# Designing a nanobody against AroM

The target is the AroM protein from Bacillales.

Target sequence: MRHSKIAIVTIGQAPRKDMAEDIQQLREAGLQVQEVGVLDLLSPSEIATLAPSSVDTDILVTLLTNGQQVKLSKQKLMPYIQTCISNLHEFTWVLLMCTGDFTNKLPFKNLLLPDRMMINLVKGLQTELVLGLIGPEPDQQTTVAEKWQKAQFAVSFSASSPYHFNAQDLLTKAQQLEDHGADLLILDCMGYSTTMKNTIKDKLNIPIIVPREAVFTILKAIC

Starting nanobody, numbered sequentially along the chain: QVQLQESGGGLVQPGGSLRLSCSASGSGYVITIMGWYRQALGKQRELVANIYRNGRTEYIDSVKGRFTISRDNAKNMVYLQMNSLKPEDTAVYFCNAKALHRLRVGPPSDYWGQGTQVTVSS

Predicted structure:
Amino acid sequence: MRHSKIAIVTIGQAPRKDMAEDIQQLREAGLQVQEVGVLDLLSPSEIATLAPSSVDTDILVTLLTNGQQVKLSKQKLMPYIQTCISNLHEFTWVLLMCTGDFTNKLPFKNLLLPDRMMINLVKGLQTELVLGLIGPEPDQQTTVAEKWQKAQFAVSFSASSPYHFNAQDLLTKAQQLEDHGADLLILDCMGYSTTMKNTIKDKLNIPIIVPREAVFTILKAIC
Amino acid sequence: QVQLQESGGGLVQPGGSLRLSCSASGSGYVITIMGWYRQALGKQRELVANIYRNGRTEYIDSVKGRFTISRDNAKNMVYLQMNSLKPEDTAVYFCNAKALHRLRVGPPSDYWGQGTQVTVSS
């Protein structure tokens, strides 16, 4: 009998201390989990070269092991992601811990993409939802909104970083999106936790999706 | 661009009833919230009632129990059933819709109807 081997790939550095309890729960459910960071073998100066320039429109936000939030150019990071994943063919599943749009950019058969999983999950709920999107940084607004608009959803966006967590700021931003008529709130980053959702959910009249919570639930169900 | 068309205003005696209707149209937009506002002569426009896509409603206190807002999402229609009308309900009633553009990023925009007069007088 084979047990599922899962590689969890952060676009930053492993291990992710902020996810440690959630990852431990996967192991307690019987999954063989290995954390891998795309930036694990890079020096601070090499990581600095991956920062977005003024012309970069697709920005990713992640966490380093020293606790710093960093912004990365998706374009510059892509070769490192491809190399990292190509070395993980032995795993049953490789989960890329990023809700960024990697459609048709990473042609690996064992790759789980949270973005694709969340878009299809939401399509399965209803076809005419208005989405309230919260992401880490304001300059991600266009890319995050367009991702969901391409999936045929009307959206509005606000920013409140999970890496500089402030429950009152998250609540204010979530209430603003609800007041604009959102049917469903999505905390569109793998850095948001169920605990963060729980600080605001009782003060809203719309449901909230936390991609990490949903993806980890699916992993436990299929593995 | 969203266009709103109101109907159903008129003159009624105190204690009477009226039903206001509003249709919304506009390709490229999703209507998120619909509602009714009113403006009495010499006063500022005030919210009367809102209705959300999921059916949740909000009313100002002075109309609770007398007015009912309802919505037909398939037809993009909103209705305001006004019962037990009082002279202080006399105003121009405006349909309001908040809408998001399907392809542009930004907060929803407000759209307004032309207004329909409601007069409660003996």

Every structure and every effect on binding here is a model's prediction, and none has been measured.

## Arginines at the acidic loops

The nanobody's R102, in CDR3, forms a salt bridge with the target's E128. Might the R102→H mutant be expected to bind more poorly than its parent, the starting design? Yes, poorer binding is expected, so R102 stays. Histidine only grazes the target's Q149. Shorter and mostly uncharged, it probably cannot replace arginine's pairing with glutamate.

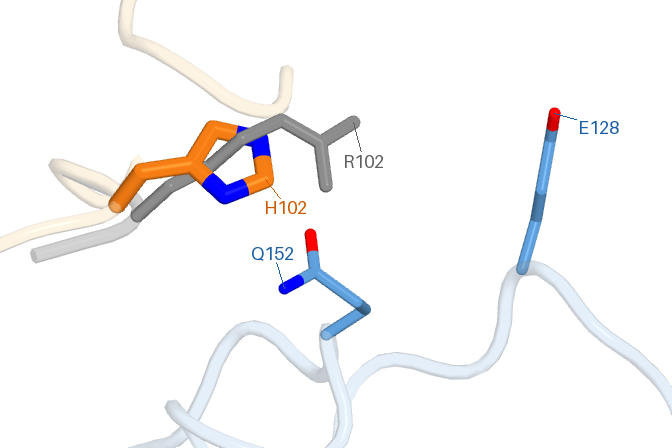
R102→H near the target's E128 and Q152, with the old side chain gray, the new one orange and target residues blue. Throughout, dashed lines are the polar contacts of just the one model drawn; the text counts only contacts that most of the models share.

In CDR2, R56 makes a salt bridge with the target's E178 and rests against its N205. Tighter or looser binding after R56→L? Looser, by prediction, and the parent stands. Leucine still meets N205 but loses the bridge, which suggests that the charge contributes something a hydrocarbon contact cannot.

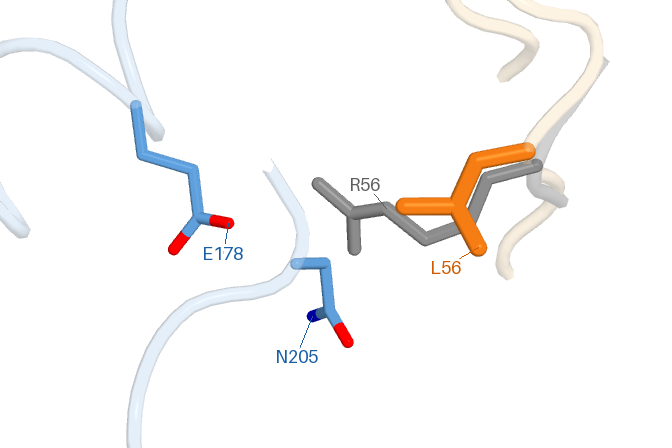
R56→L beside the target's E178 and N205.

Does R56→E, which reverses the charge facing E178, do anything to binding at all? Yes, it greatly weakens predicted binding and is dropped. The model finds no reliable placement for this mutant, so repulsion between the glutamates is a plausible inference with no contacts to confirm it.

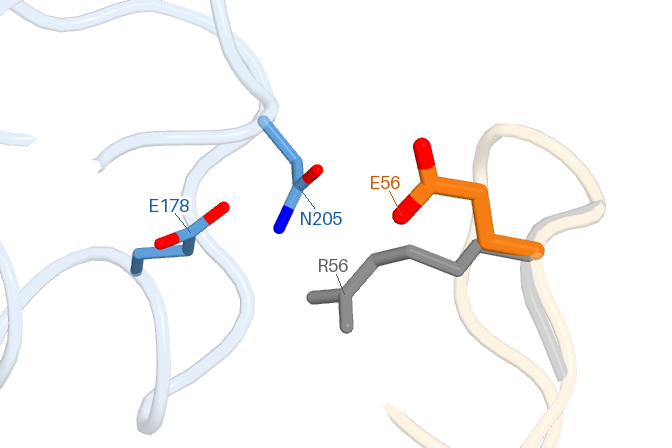
R56→E laid onto the parent's pose, with the target's E178 and N205.

## CDR3 at the target's strands

The nanobody's L100 lies against the target's strand residues A154 and V155. How does L100→Y fare compared with the parent? It is predicted to fare better, and becomes the new parent. Tyrosine touches the target's V130, V155, S156 and H180, and hydrogen-bonds to the H180 backbone. Nearby, the nanobody's T32 shifts its hydrogen bond from that backbone to the target's G181. The larger ring probably covers this partly hydrophobic surface more fully, while its hydroxyl offers a polar anchor that leucine lacks.

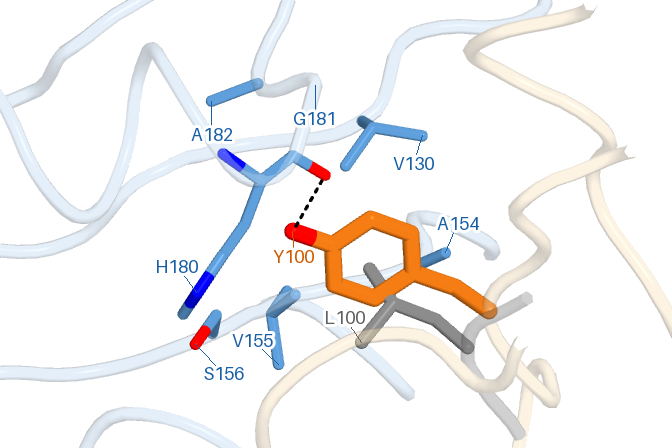
L100→Y among the target's V130, A154, V155, S156 and H180.

## Side chains of CDR2 and CDR3

R53, in CDR2, hydrogen-bonds to the backbone of the target's E128 and lies against its D183 in a salt bridge. How does R53→L stack up against the parent? Far behind in predicted binding, so R53 stays. No dependable pose emerges. Leucine's side chain can supply neither the charge nor the hydrogen bond, which is the likely cost.

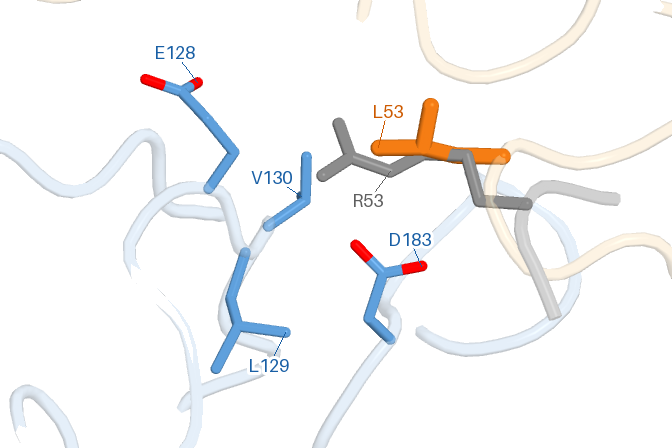
R53→L with the target's E128, L129, V130 and D183.

Back at R56, which touches the target's E178 and N205, might R56→Y be expected to bind more poorly? Yes, much poorer binding is expected, and the parent is kept. The model cannot place this mutant with confidence. Like leucine and glutamate, tyrosine removes the positive charge, and its rigid ring may also be hard to accommodate.

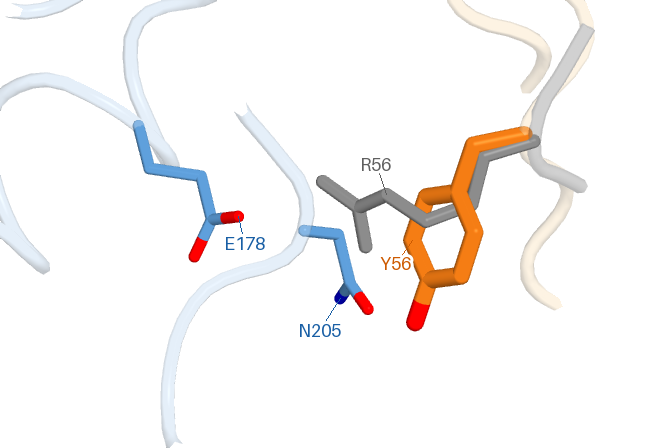
R56→Y next to the target's E178 and N205.

L103, in CDR3, only brushes the target's Q149. Tighter or looser binding after L103→S? Neither, really: the prediction is about the same, and leucine is retained. Serine is just as marginally in touch with Q149, so this side chain probably contributes little to the interface.

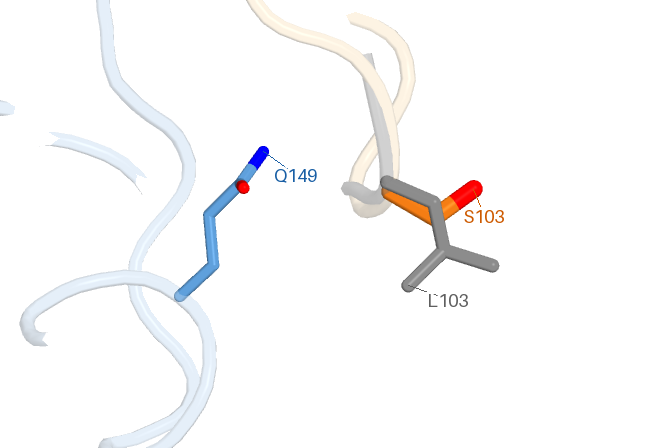
L103→S near the target's Q149.

N54, in CDR2, makes glancing contact with the target's N205 and I206. Does N54→T do anything to binding? Yes, it is predicted to weaken it, so N54 remains. Threonine skims the target's D183, and the nanobody's R53 no longer packs against that aspartate. A branched side chain may disturb its important neighbor, even from a position with little contact of its own.

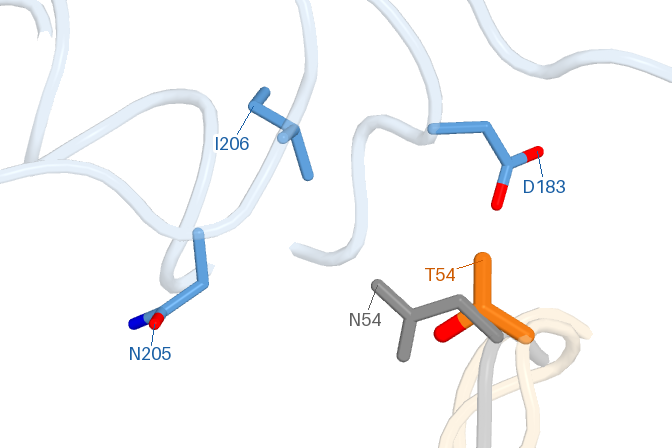
N54→T with the target's D183, N205 and I206.

## CDR1 and CDR2 around the target's V130 and G181

T32, in CDR1, sits against the target's G181 and hydrogen-bonds to its backbone. How does T32→A fare? Better, the model predicts, and this mutant becomes the parent. Alanine keeps the G181 contact without the hydrogen bond. The nanobody's Y52 now reaches G181 too and Y100 gains the target's A154, although P107 leaves the target's H180. A smaller residue may let its neighbors settle closer.

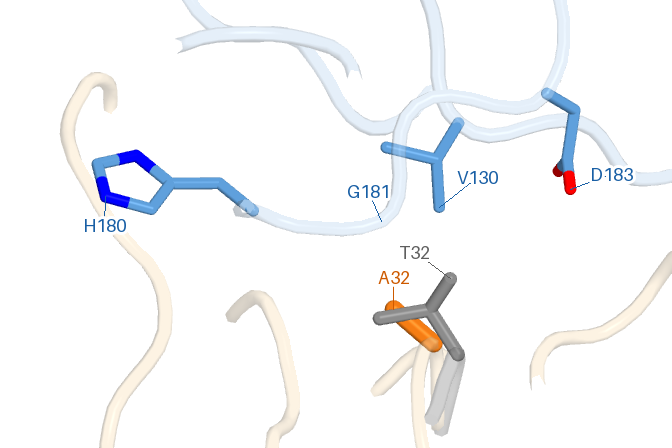
T32→A among the target's V130, H180, G181 and D183.

The nanobody's R53 still holds the target's E128 backbone and D183. Where does R53→P stand against the parent? Far behind in computed binding, and it is discarded. Proline touches D183 but makes neither the salt bridge nor the hydrogen bond, and the nanobody's V30 and A32 lose contacts as well. Proline may distort the loop, but the leucine result suggests that losing arginine's polar interactions is costly in itself.

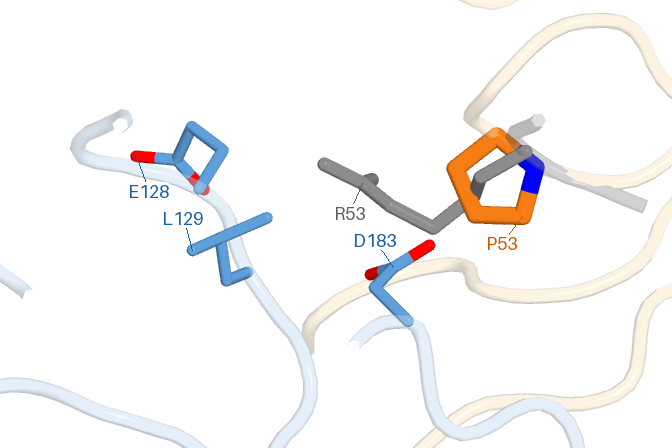
R53→P beside the target's E128, L129 and D183.

V30, in CDR1, nestles against the target's E128, V130 and A154. Might V30→Y bind more poorly? Yes, much poorer binding is expected, so valine stays. Tyrosine touches the same residues, but the nanobody's R53 loses its hydrogen bond to E128 and its salt bridge with the target's D183. The extra bulk seems to displace that arginine without finding new partners.

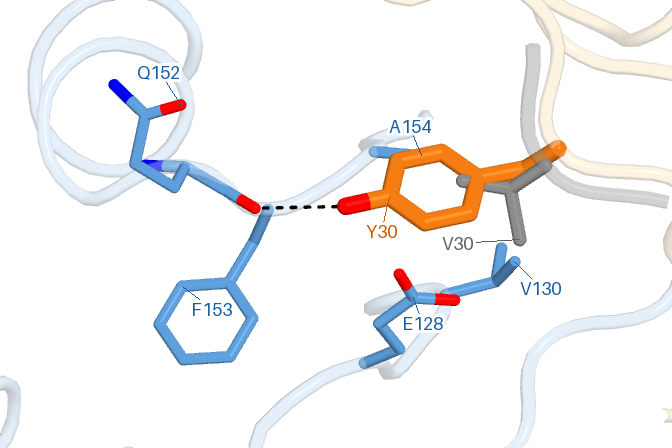
V30→Y with the target's E128, V130, Q152, F153 and A154.

The nanobody's A32 rests on the target's G181. Does A32→V make any difference? Yes, it sharply weakens predicted binding and is not kept. Valine reaches the target's V130 as well as G181, but the nanobody's V30 loses the target's E128 and A154. The nanobody's E58 also comes near the target's D179, a like charge. Branching here probably pushes the surfaces out of register.

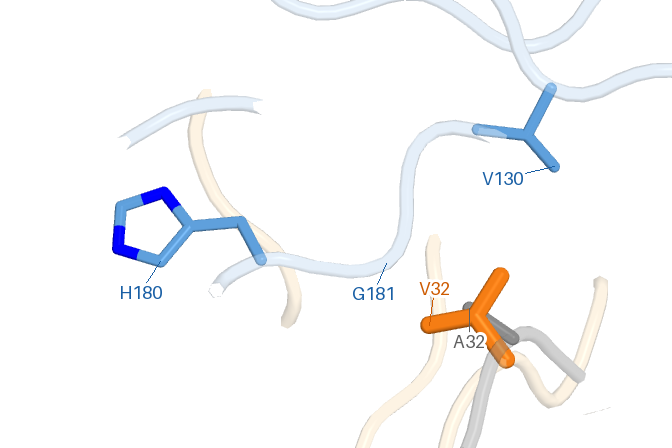
A32→V by the target's V130, H180 and G181.

And how does A32→G fare, removing the methyl group beside G181? Far worse by prediction, so alanine remains. Glycine has no stable contact with the target. The nanobody's Y52 and Y100 lose the target's G181 and S156 respectively, and a salt bridge gained between R56 and the target's E178 does not compensate. With threonine, valine and glycine all behind alanine, a methyl group appears to suit the space.

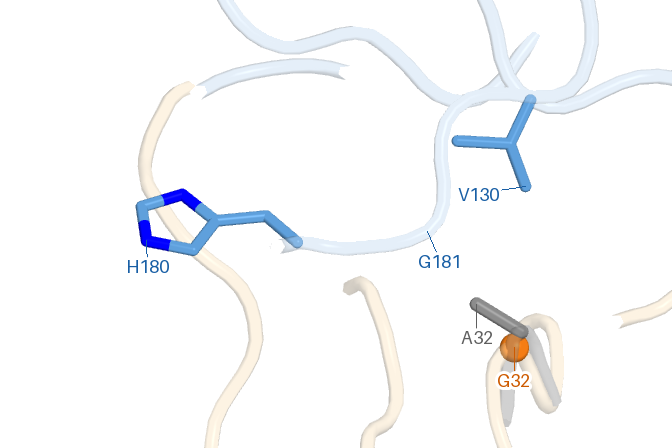
A32→G by the target's V130, H180 and G181.

## CDR3 along the strands and helix

The nanobody's Y100 covers the target's V130, A154, S156 and H180, with a hydrogen bond to the H180 backbone. How does Y100→E fare against the parent? Much worse in modelled binding, and tyrosine stays. There is no trustworthy pose to inspect. Glutamate presumably gives up the ring's packing and puts a charge on a surface better suited to leucine or tyrosine.

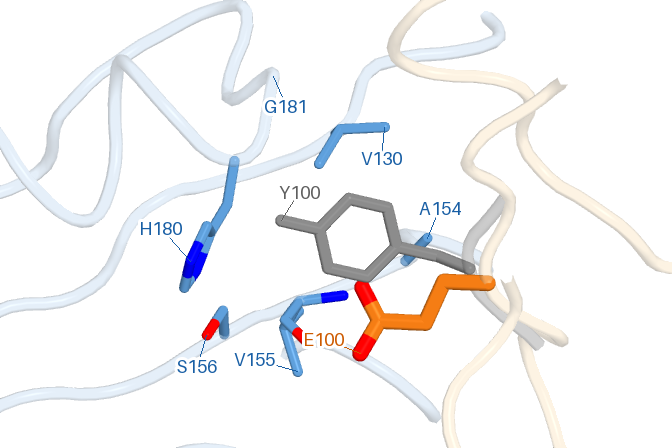
Y100→E laid onto the parent's pose, with the target's V130, A154, V155, S156 and H180.

G106, in CDR3, lightly touches the target's V155 and S156. How does G106→N stack up? Roughly level in predicted binding, so glycine is kept. Asparagine packs against S156 and hydrogen-bonds both to it and to the backbone of the target's F157. The contacts do not explain why these additions bring no clear benefit.

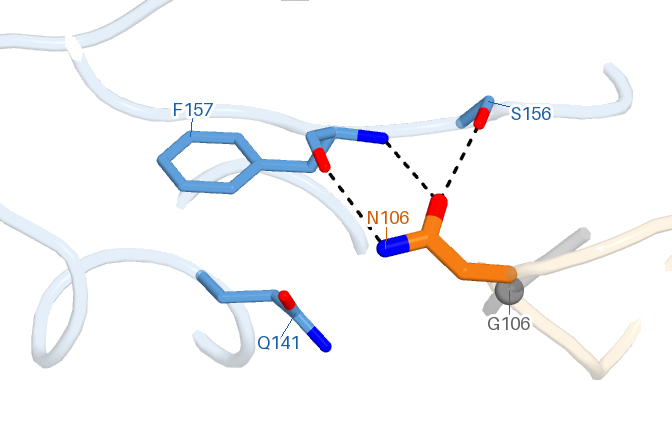
G106→N near the target's Q141, S156 and F157.

R104, also in CDR3, scarcely reaches the target's Q149 and V155. Might R104→E be expected to bind more poorly? No; it is predicted to bind better, and is carried forward. Its backbone hydrogen-bonds to Q149, on a target helix. The nanobody's G106 pairs backbone to backbone with V155, V105 gains the target's S156, and R53 adds a salt bridge with the target's E128, while Y100 loses its packing on the target's H180. Glutamate forms no salt bridge itself, and arginine made the same backbone bond in the starting design, so the benefit may come indirectly from how the loop sits.

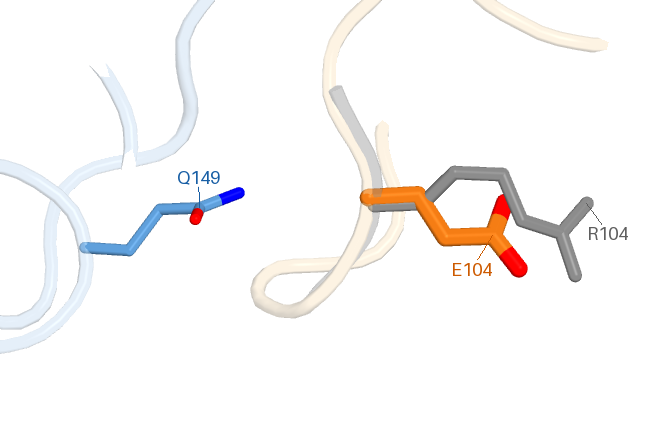
R104→E beside the target's Q149.

## The whole interface

The best design carries T32→A + L100→Y + R104→E. It is predicted to bind far better than the starting nanobody, and its interface is modelled with confidence.

Final sequence: QVQLQESGGGLVQPGGSLRLSCSASGSGYVIAIMGWYRQALGKQRELVANIYRNGRTEYIDSVKGRFTISRDNAKNMVYLQMNSLKPEDTAVYFCNAKAYHRLEVGPPSDYWGQGTQVTVSS

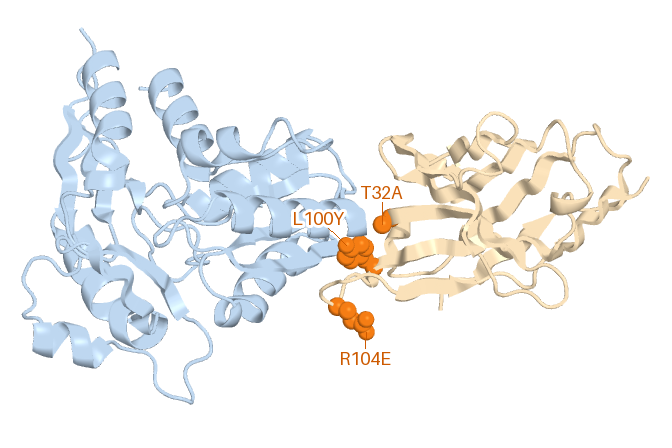
The final complex, with the target pale blue, the nanobody pale orange and the side chains that differ from the start as orange spheres.

So what does AroM want from a binder? The predictions favor arginines facing its acidic loops: R53 at the target's E128 and D183, R56 at its E178 or, in the final design, D179, and R102 at its E128. Positive charge is not favored everywhere, since glutamate does better at nanobody position 104.

Across the target's strands and its loop at H180 and G181, they favor close fit: tyrosine at nanobody position 100, alanine at 32 and a compact valine at 30. Positions 103 and 106 tolerate the mutations tried, without clear gain.

They argue against replacing the salt-bridging arginines, putting an acid at 100, or making 32 larger or smaller than alanine. They also disfavor changes that unsettle R53, as tyrosine at 30 and threonine at 54 appear to do.